# Mutations in an antibody Fv modelled against a Clostridium botulinum HTH protein

The starting design was an antibody Fv that sat across helices and neighbouring loops of its target, an HTH iclR-type domain-containing protein from Clostridium botulinum (possibly a single domain of it).

Target: MGIIDKGIYILQIEDECIGFLNMDFIKNFDLKPNEVEFVKNLIPLQIDKGIDDWMILRLDDIAEQFNIPKPTVSRYMQKLKQTNILVQEDFRSPLWKFNPNIVHYEIR

Starting design: VH: QVQLVQSGAEVKKPGASVKVSCKAFGYTFLTLFIHWVRQAPGQGLEWVGWINPKFGSAKYAQKFQGRVTMTRDTSISTAYMELSRLRSDDTAVYYCARGLSPSLFSRTRVWGQGTMVTVSS VL: DIQMTQSPSSVSASVGDRVTIACRASQDINDELNWYQQRPGKAPQLLIYAATKLASGVPSRFSGSGSGTDFTLTINSLQPEDFATYYCQQSYSTPLTFGGGTKLEIK

Backbone model:
Amino acid sequence: MGIIDKGIYILQIEDECIGFLNMDFIKNFDLKPNEVEFVKNLIPLQIDKGIDDWMILRLDDIAEQFNIPKPTVSRYMQKLKQTNILVQEDFRSPLWKFNPNIVHYEIR
Amino acid sequence: QVQLVQSGAEVKKPGASVKVSCKAFGYTFLTLFIHWVRQAPGQGLEWVGWINPKFGSAKYAQKFQGRVTMTRDTSISTAYMELSRLRSDDTAVYYCARGLSPSLFSRTRVWGQGTMVTVSS
Amino acid sequence: DIQMTQSPSSVSASVGDRVTIACRASQDINDELNWYQQRPGKAPQLLIYAATKLASGVPSRFSGSGSGTDFTLTINSLQPEDFATYYCQQSYSTPLTFGGGTKLEIK
């Protein structure tokens, strides 16, 4: 029986990690399509830092990396914080991570 | 099976341009960053910049700003680095490397084999 | 830009020795420090990321320590295959910058 109630799946196979979304679970957060895409673009950054480690996410850097206007990034980050998909270390910290409660990580 | 294969060695005269290619195999090209790093003979490593193949956005070290252009062709999973107005001190091995983010090259150690660019008169 | 100062520039050591290599950042970079090994004629290979974490497949004789501005790579019981050049690299902000390298030579 697999993990049923997680929103983000990260599978490590040898030296590779594959990240994907459980769309049935993610739909419960009332995210618009662009917000879902934003989540998908963040997953590789979490994998790169470490599954339960704090990422440094500065609005200017994300805007540049994803080619999205800075105000849009700010709005998306706030939405993901409000829905508890992302956790911020402190209310003005650049340190963020996916909520570990919605992440399934498996090494095979 | 995951690998980055670079174009062959180049010999150029000062003032010319060079375009190095980096073709990706065995993974989804659009989900990862491509970094470019160079190393002059007998010298250390120097970061040139990154490109995000998904969006085509790129960032360059200030030293190269105005002389370097990083592009990609998503239909053939290939990244390119073009360096113009070449000088003799641009002689180096140029590496492409896969990164999950703009700040860490690759935790899976995926680097291209390197491309020697020699600039001499 | 963040300058990375690496010392020593070279070291000669015998198999079985403990070797330490230092890296200093020009500003606080938290734990955003990587270590690479480069053998002659080869591309660099990641050893340590986030200052202390071993990359996959790296022998446990390698370890990293430090945070903020001062970082150390340690090799506990040098092996013949460890003959290489070692680079630190900050991942805190662009432009990404490397230390000058430490060439490890076996006596």
């Amino acid at each position: 029986m697999g993990i049923i109630d997680k929103g983000i799946y990260i599978l490590q196979i040898e030296d590779e990690c594959i990240g994907f979304l459980n769309m049935d679970f993610i739909k419960n957060f009332d995210l618009k399509p662009n917000e879902v895409e934003f989540v998908k673009n963040l997953i590789p950054l979490q994998i790169d830092k470490g599954i339960d480690d704090w990422m440094i996410l500065r609005l200017d850097d994300i805007a540049e990396q994803f080619n999205i206007p800075k105000p849009t990034v700010s709005r998306y980050m706030q939405k993901l914080k409000q829905t508890n998909i992302l956790v911020q270390e402190d209310f003005r910290s650049p340190l963020w991570k996916f909520n570990p409660n919605i992440v399934h990580y498996e090494i095979r | 099976q995951v690998q980055l294969v670079q174009s062959g060695a180049e010999v150029k005269k000062p003032g010319a341009s060079v375009k190095v290619s980096c073709k990706a195999f065995g993974y989804t090209f659009l989900t990862l960053f491509i970094h470019w790093v160079r190393q002059a003979p007998g010298q250390g490593l120097e970061w040139v910049g990154w490109i995000n193949p998904k969006f085509g956005s790129a960032k360059y070290a200030q030293k190269f700003q105005g002389r370097v252009t990083m592009t990609r062709d998503t239909s053939i999973s290939t990244a390119y680095m073009e360096l113009s107005r070449l000088r003799s001190d641009d002689t180096a091995v140029y590496y492409c490397a896969r990164g999950l983010s703009p700040s860490l090259f690759s935790r899976t150690r995926v680097w291209g084999q390197g491309t020697m660019v020699t600039v001499s008169s | 830009d963040i300058q990375m100062t690496q010392s020593p520039s070279s070291v000669s050591a015998s198999v079985g020795d403990r070797v330490t290599i230092a890296c200093r950042a020009s500003q606080d970079i938290n734990d955003e420090l990587n270590w690479y090994q480069q053998r002659p004629g080869k591309a660099p290979q990641l050893l340590i990321y986030a200052a202390t974490k071993l990359a996959s497949g790296v022998p446990s004789r390698f370890s990293g320590s430090g945070s903020g501005t001062d970082f150390t790579l340690t090799i506990n019981s040098l092996q013949p295959e460890d003959f290489a050049t070692y680079y630190c690299q900050q991942s805190y902000s662009t432009p990404l910058t490397f230390g000058g390298g430490t060439k490890l030579e076996i006596k």

Binder residues are marked HC (heavy chain) or LC (light chain), unmarked residues belong to the target, and numbering is sequential along each chain. HC CDR2 lay against the target stretch from Glu64 to Asn67, while HC CDR3 covered Ile47, Asp48 and Gln65. The LC formed salt bridges with Lys49 and Asp53 and rested on Ile56. All structures and outcomes were computed, and none was measured at the bench. Each candidate was made from, and compared with, the best design so far, called the reference.

Candidate 1. With LC p.Glu32Phe, the modelled complex seemed more tightly bound. The CDR1 glutamate had formed a salt bridge with Lys49 and touched Ile56. Phenylalanine lay against both and also reached Met55 and Leu95, so covering this largely nonpolar patch was probably worth more than the charge pair. Elsewhere, LC Ala50 met Lys49 and HC Arg98 lost its salt bridge to Glu16. This candidate became the reference.

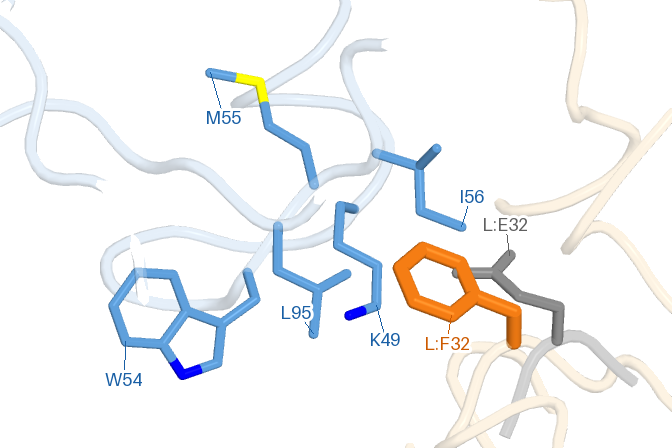
LC p.Glu32Phe among target Lys49, Trp54, Met55, Ile56 and Leu95, with the old side chain gray, the new one orange and target residues blue. The close-ups each come from a single predicted structure, whose polar contacts are dashed; the discussion ignores those that don't recur across predictions.

Candidate 2. Given HC p.Leu100Val, the binder was predicted to bind about as well as before. The CDR3 leucine had touched Ile47 and Asp48; valine kept Asp48 and made a hydrogen bond from its backbone to Gln65. HC Trp50 and HC Ser57 lost contacts with Gln65, as did HC Lys54 with Asn41. A shorter aliphatic side chain appeared tolerable, but it was not carried forward.

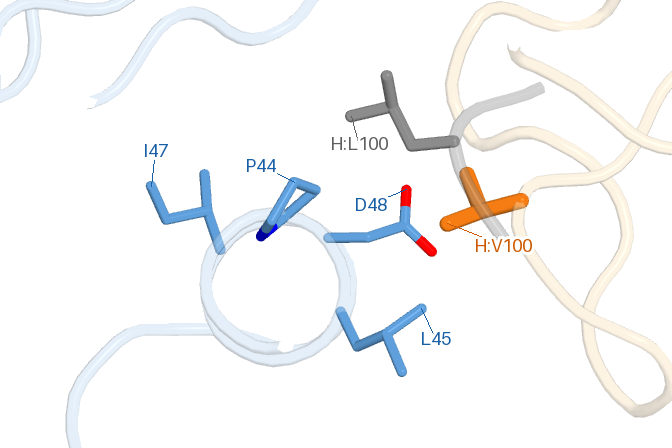
HC p.Leu100Val beside target Pro44, Leu45, Ile47 and Asp48.

Candidate 3. HC p.Lys54Tyr and LC p.Lys53Tyr were assessed together: predicted binding worsened greatly. Both CDR2 lysines had faced acids, HC Lys54 pairing with Glu37 while hydrogen bonding to Asn41, and LC Lys53 pairing with Asp53. The candidate could not be placed reliably, so its contacts were unknown. Lost charge pairing was a plausible cause, though neither mutation could be singled out. Both were dropped.

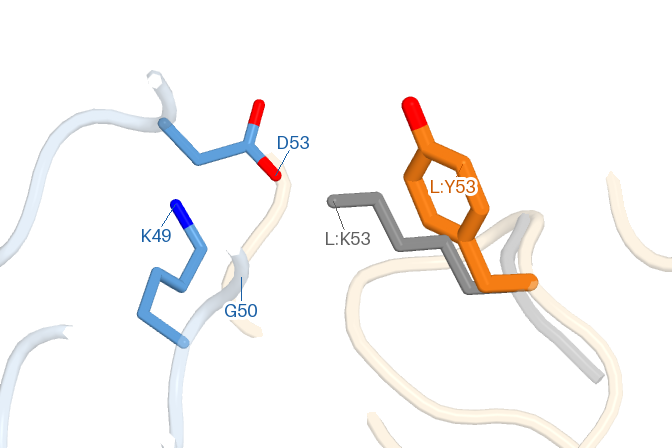
LC p.Lys53Tyr, laid onto the reference pose, near target Lys49, Gly50 and Asp53.

Candidate 4. With LC p.Tyr92Asn, the predicted complex seemed about as tightly bound. This CDR3 position kept its backbone hydrogen bond to Arg58, and traded the tyrosine's packing against Ile56 for further hydrogen bonding to Arg58. The polar gain may have balanced the nonpolar loss. The reference stood.

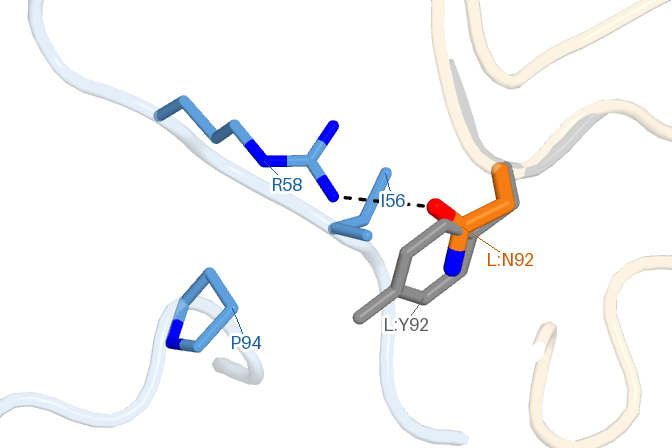
LC p.Tyr92Asn with target Ile56, Arg58 and Pro94.

Candidate 5. Given HC p.Pro102Leu and HC p.Phe105Asn, both in CDR3, the binder was expected to bind better. Proline had rested on Gln65, whereas leucine reached Ile56, a natural hydrophobic partner. HC position 105 made no consistent contact before or after. HC Ser101 settled against Gln65 and HC Ser103 gained a hydrogen bond to Asp48, although HC CDR2 lost some contacts. The loop may have found a better seat, but the mutations were not tested apart. Both entered the reference.

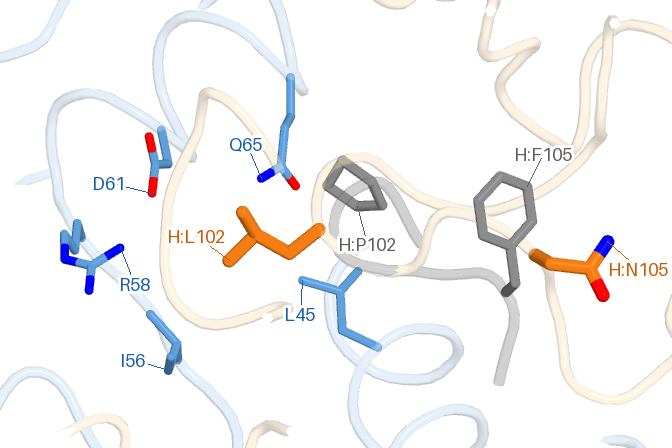
HC p.Pro102Leu and HC p.Phe105Asn with target Leu45, Ile56, Arg58, Asp61 and Gln65.

Candidate 6. The mutation here was HC p.Thr31Asp, in CDR1: computed binding worsened. Neither threonine nor aspartate held a steady contact with the target, so the contacts did not explain the result. Added negative charge may have been unfavourable near a largely acidic surface. The threonine stayed.

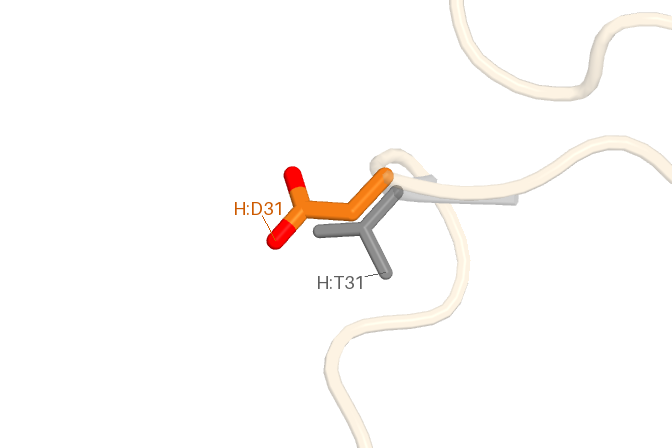
HC p.Thr31Asp, with no target residue close enough to be drawn.

Candidate 7. With HC p.Leu100Ser and HC p.Leu104Ser in CDR3, the modelled complex seemed roughly as tight as the reference. HC Ser100 hydrogen bonded to Asp48 where leucine had packed, and HC Ser104 grazed Asp61 and Gln65 where leucine had had no regular partner. Among other shifts, HC Arg107 gained a salt bridge to Asp48 while HC Lys59 lost its own to Glu64. Gains and losses apparently cancelled, and neither mutation was kept.

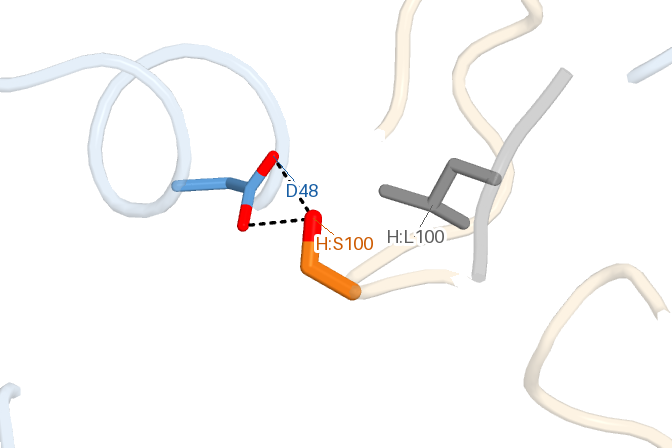
HC p.Leu100Ser beside target Asp48, with the reference binder laid onto the new pose.

Candidate 8. Given HC p.Phe55Ile and LC p.Pro95Leu, the binder was predicted to bind far worse. The HC CDR2 phenylalanine had covered Phe66 and Asn67, but isoleucine reached only Asn67. LC position 95, in CDR3, had no stable target contact in either form. LC Thr94 met Asp61, while HC packing against Glu64 and Gln65 thinned. Either the lost aromatic contact or the removal of a loop-shaping proline could have contributed. The pair was discarded.

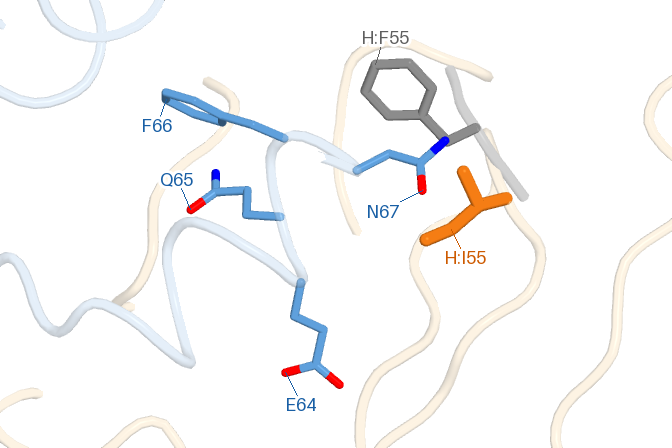
HC p.Phe55Ile against target Glu64, Gln65, Phe66 and Asn67.

Candidate 9. HC p.Phe55Ile was next combined with HC p.Ser106Pro: predicted binding worsened. Isoleucine again missed Phe66. In CDR3, proline gave up the serine's faint touch on Asp48, and neighbouring HC Arg107 lost its hydrogen bond to the Ile47 backbone. The repeated decline suggested that the aromatic ring mattered, although its replacement was never tested alone. The reference was unchanged.

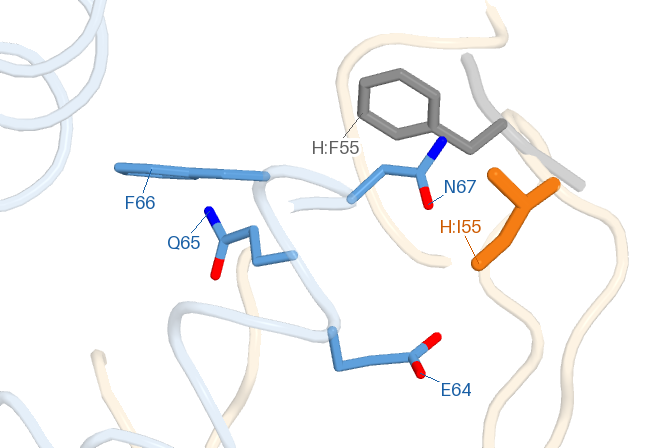
HC p.Phe55Ile beside the target stretch from Glu64 to Asn67.

Candidate 10. With HC p.Ser103Gly, the computed complex seemed much more loosely bound. Glycine lacked the hydroxyl of the CDR3 serine, and the hydrogen bond to Asp48 disappeared. Its loop neighbours found new contacts, but HC Trp50 and HC Lys59 lost packing against Glu64, and HC Asn52 lost its bond to the Gln65 backbone. The serine, which was retained, may have both anchored the loop and limited its flexibility.

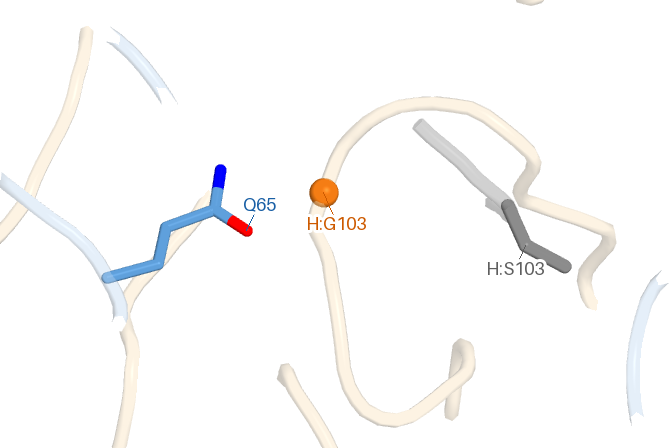
HC p.Ser103Gly near target Gln65, with the reference binder laid onto the new pose.

Candidate 11. Given LC p.Tyr49Asp, the binder was expected to bind worse. This framework tyrosine had only brushed Asp48 and Lys49, and aspartate held neither. HC Arg107 left Ile47 and Asp48 for Cys17, and LC Ala50 came away from Lys49. The ring may have supported these neighbours, or the new carboxylate may have been repelled by Asp48. The mutation was dropped.

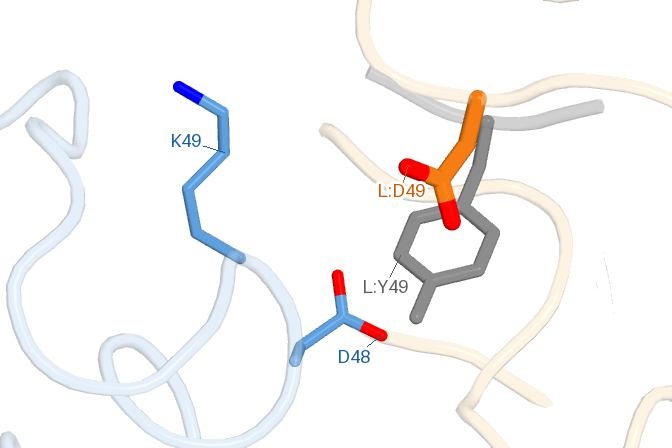
LC p.Tyr49Asp near target Asp48 and Lys49.

Candidate 12. The mutations here were HC p.Leu100Ser and LC p.Thr94Ser, one in each CDR3: modelled binding worsened. Serine lay against Asp48 as leucine had, and LC position 94 had no lasting target contact either way. HC Leu102 moved from Ile56 to Leu45, and some packing against Glu64 and Gln65 was lost. New hydrogen bonds from HC Ser103 and HC Arg107 apparently did not compensate. Neither mutation was kept.

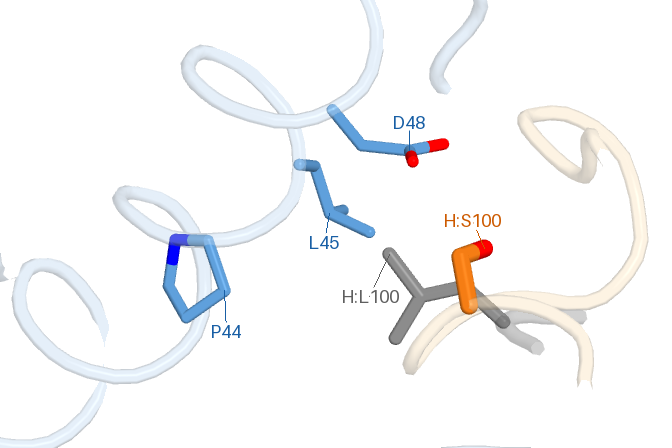
HC p.Leu100Ser with target Pro44, Leu45 and Asp48.

Candidate 13. With HC p.Leu102Arg, the predicted complex seemed far more loosely bound. The CDR3 arginine formed a salt bridge with Asp61, but it gave up leucine's contact with Ile56 and brought its positive charge close to Arg58. Repulsion and lost hydrophobic packing probably outweighed the new pair. The leucine stayed.

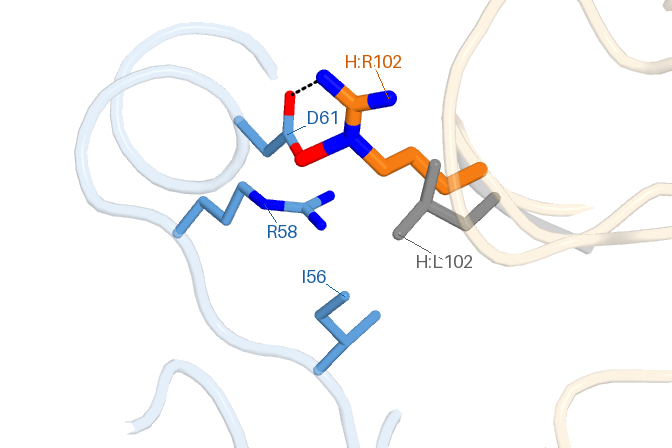
HC p.Leu102Arg among target Ile56, Arg58 and Asp61.

Candidate 14. Given HC p.Leu32Tyr and HC p.Leu100Ser, the binder was predicted to bind worse. In CDR1, tyrosine skimmed Glu16 and Asp48 where leucine had made no steady contact. HC Ser100 stayed against Asp48, but HC Leu102 left Ile56 and HC Ser103 lost its bond to Asp48. An unsettled CDR3 was a possible cause, and the reference stood.

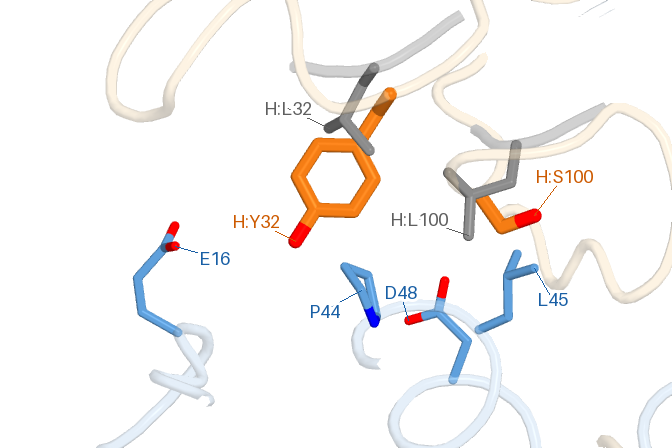
HC p.Leu32Tyr and HC p.Leu100Ser with target Glu16, Pro44, Leu45 and Asp48.

Candidate 15. HC p.Leu100Phe was assessed alone: computed binding worsened. The ring kept leucine's contact with Asp48 and added Leu45. Despite some gains elsewhere, HC Trp50 and HC Lys59 no longer packed against Glu64, and HC Asn52 lost its bond to Gln65. Extra bulk in CDR3 may have shifted the adjacent CDR2. The mutation was not kept.

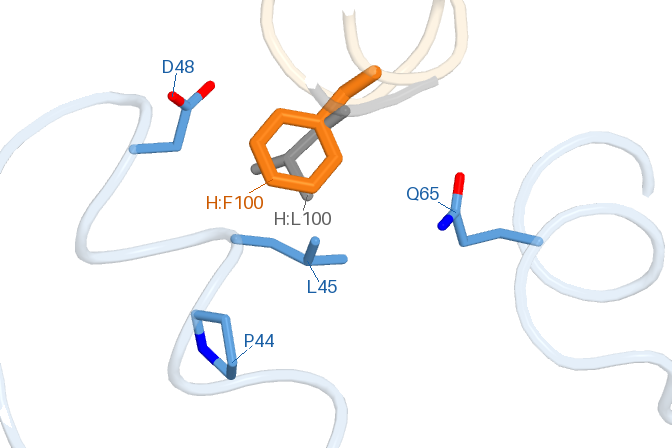
HC p.Leu100Phe beside target Pro44, Leu45, Asp48 and Gln65.

Candidate 16. With HC p.Leu100Ser alone, the modelled complex seemed more loosely bound. Serine still touched Asp48 and also hydrogen bonded to it, but the bonds from HC Ser103 to Asp48 and from HC Arg107 to the Ile47 backbone were lost. Leucine, which stayed, may have helped position these neighbours. By inference, this mutation could have accounted for the declines in candidates 12 and 14, and HC p.Leu104Ser may have offset it in candidate 7.

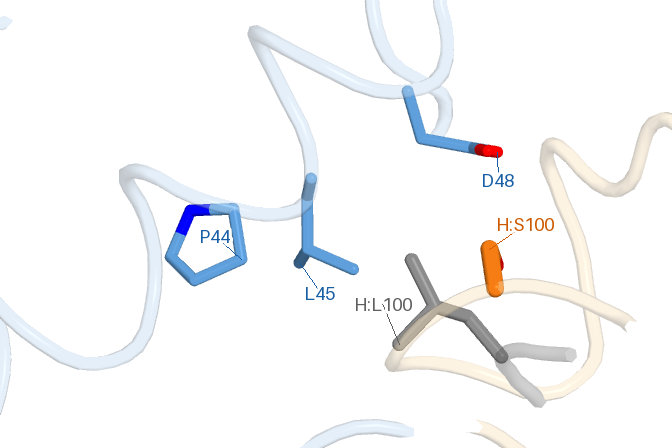
HC p.Leu100Ser next to target Pro44, Leu45 and Asp48.

The best design overall was candidate 5, carrying LC p.Glu32Phe, HC p.Pro102Leu and HC p.Phe105Asn. Its predicted binding was far better than that of the starting design, and its interface was modelled with moderate confidence.

Final design: VH: QVQLVQSGAEVKKPGASVKVSCKAFGYTFLTLFIHWVRQAPGQGLEWVGWINPKFGSAKYAQKFQGRVTMTRDTSISTAYMELSRLRSDDTAVYYCARGLSLSLNSRTRVWGQGTMVTVSS VL: DIQMTQSPSSVSASVGDRVTIACRASQDINDFLNWYQQRPGKAPQLLIYAATKLASGVPSRFSGSGSGTDFTLTINSLQPEDFATYYCQQSYSTPLTFGGGTKLEIK

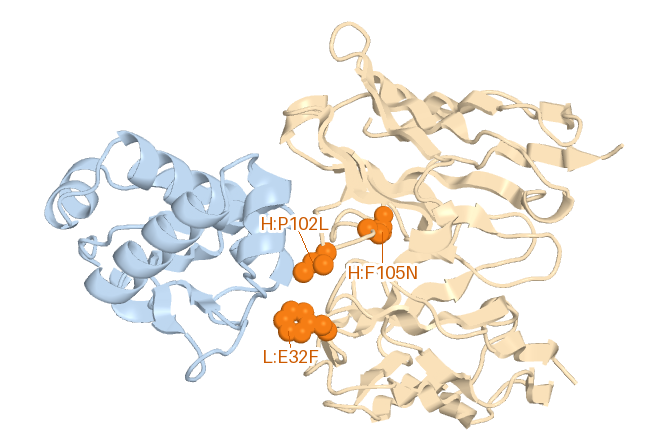
The whole final complex, with the target pale blue, the binder pale orange and side chains that differ from the start as orange spheres.

The predictions favoured hydrophobic cover around target Ile56: an aromatic ring at LC position 32, spanning Lys49, Met55, Ile56 and Leu95, and leucine at HC position 102, which arrived together with HC Asn105. At Asp48 they favoured a hydrogen-bonding serine at HC position 103 and a medium aliphatic side chain at HC position 100, with LC Tyr49 kept nearby. Along Glu64 to Asn67, the interface rested on HC Trp50, HC Asn52, HC Lys59 and HC Phe55, the last probably best left aromatic. LC Asp31 and LC Lys53 supplied opposite charges for Lys49 and Asp53.

The predictions disfavoured arginine at HC position 102, glycine at HC position 103, phenylalanine or a lone serine substitution at HC position 100, aspartate at HC position 31 or LC position 49, and replacing HC Lys54 and LC Lys53 together with tyrosine. A new salt bridge or hydrogen bond did not by itself improve predicted binding when existing packing or neighbouring bonds were lost in exchange.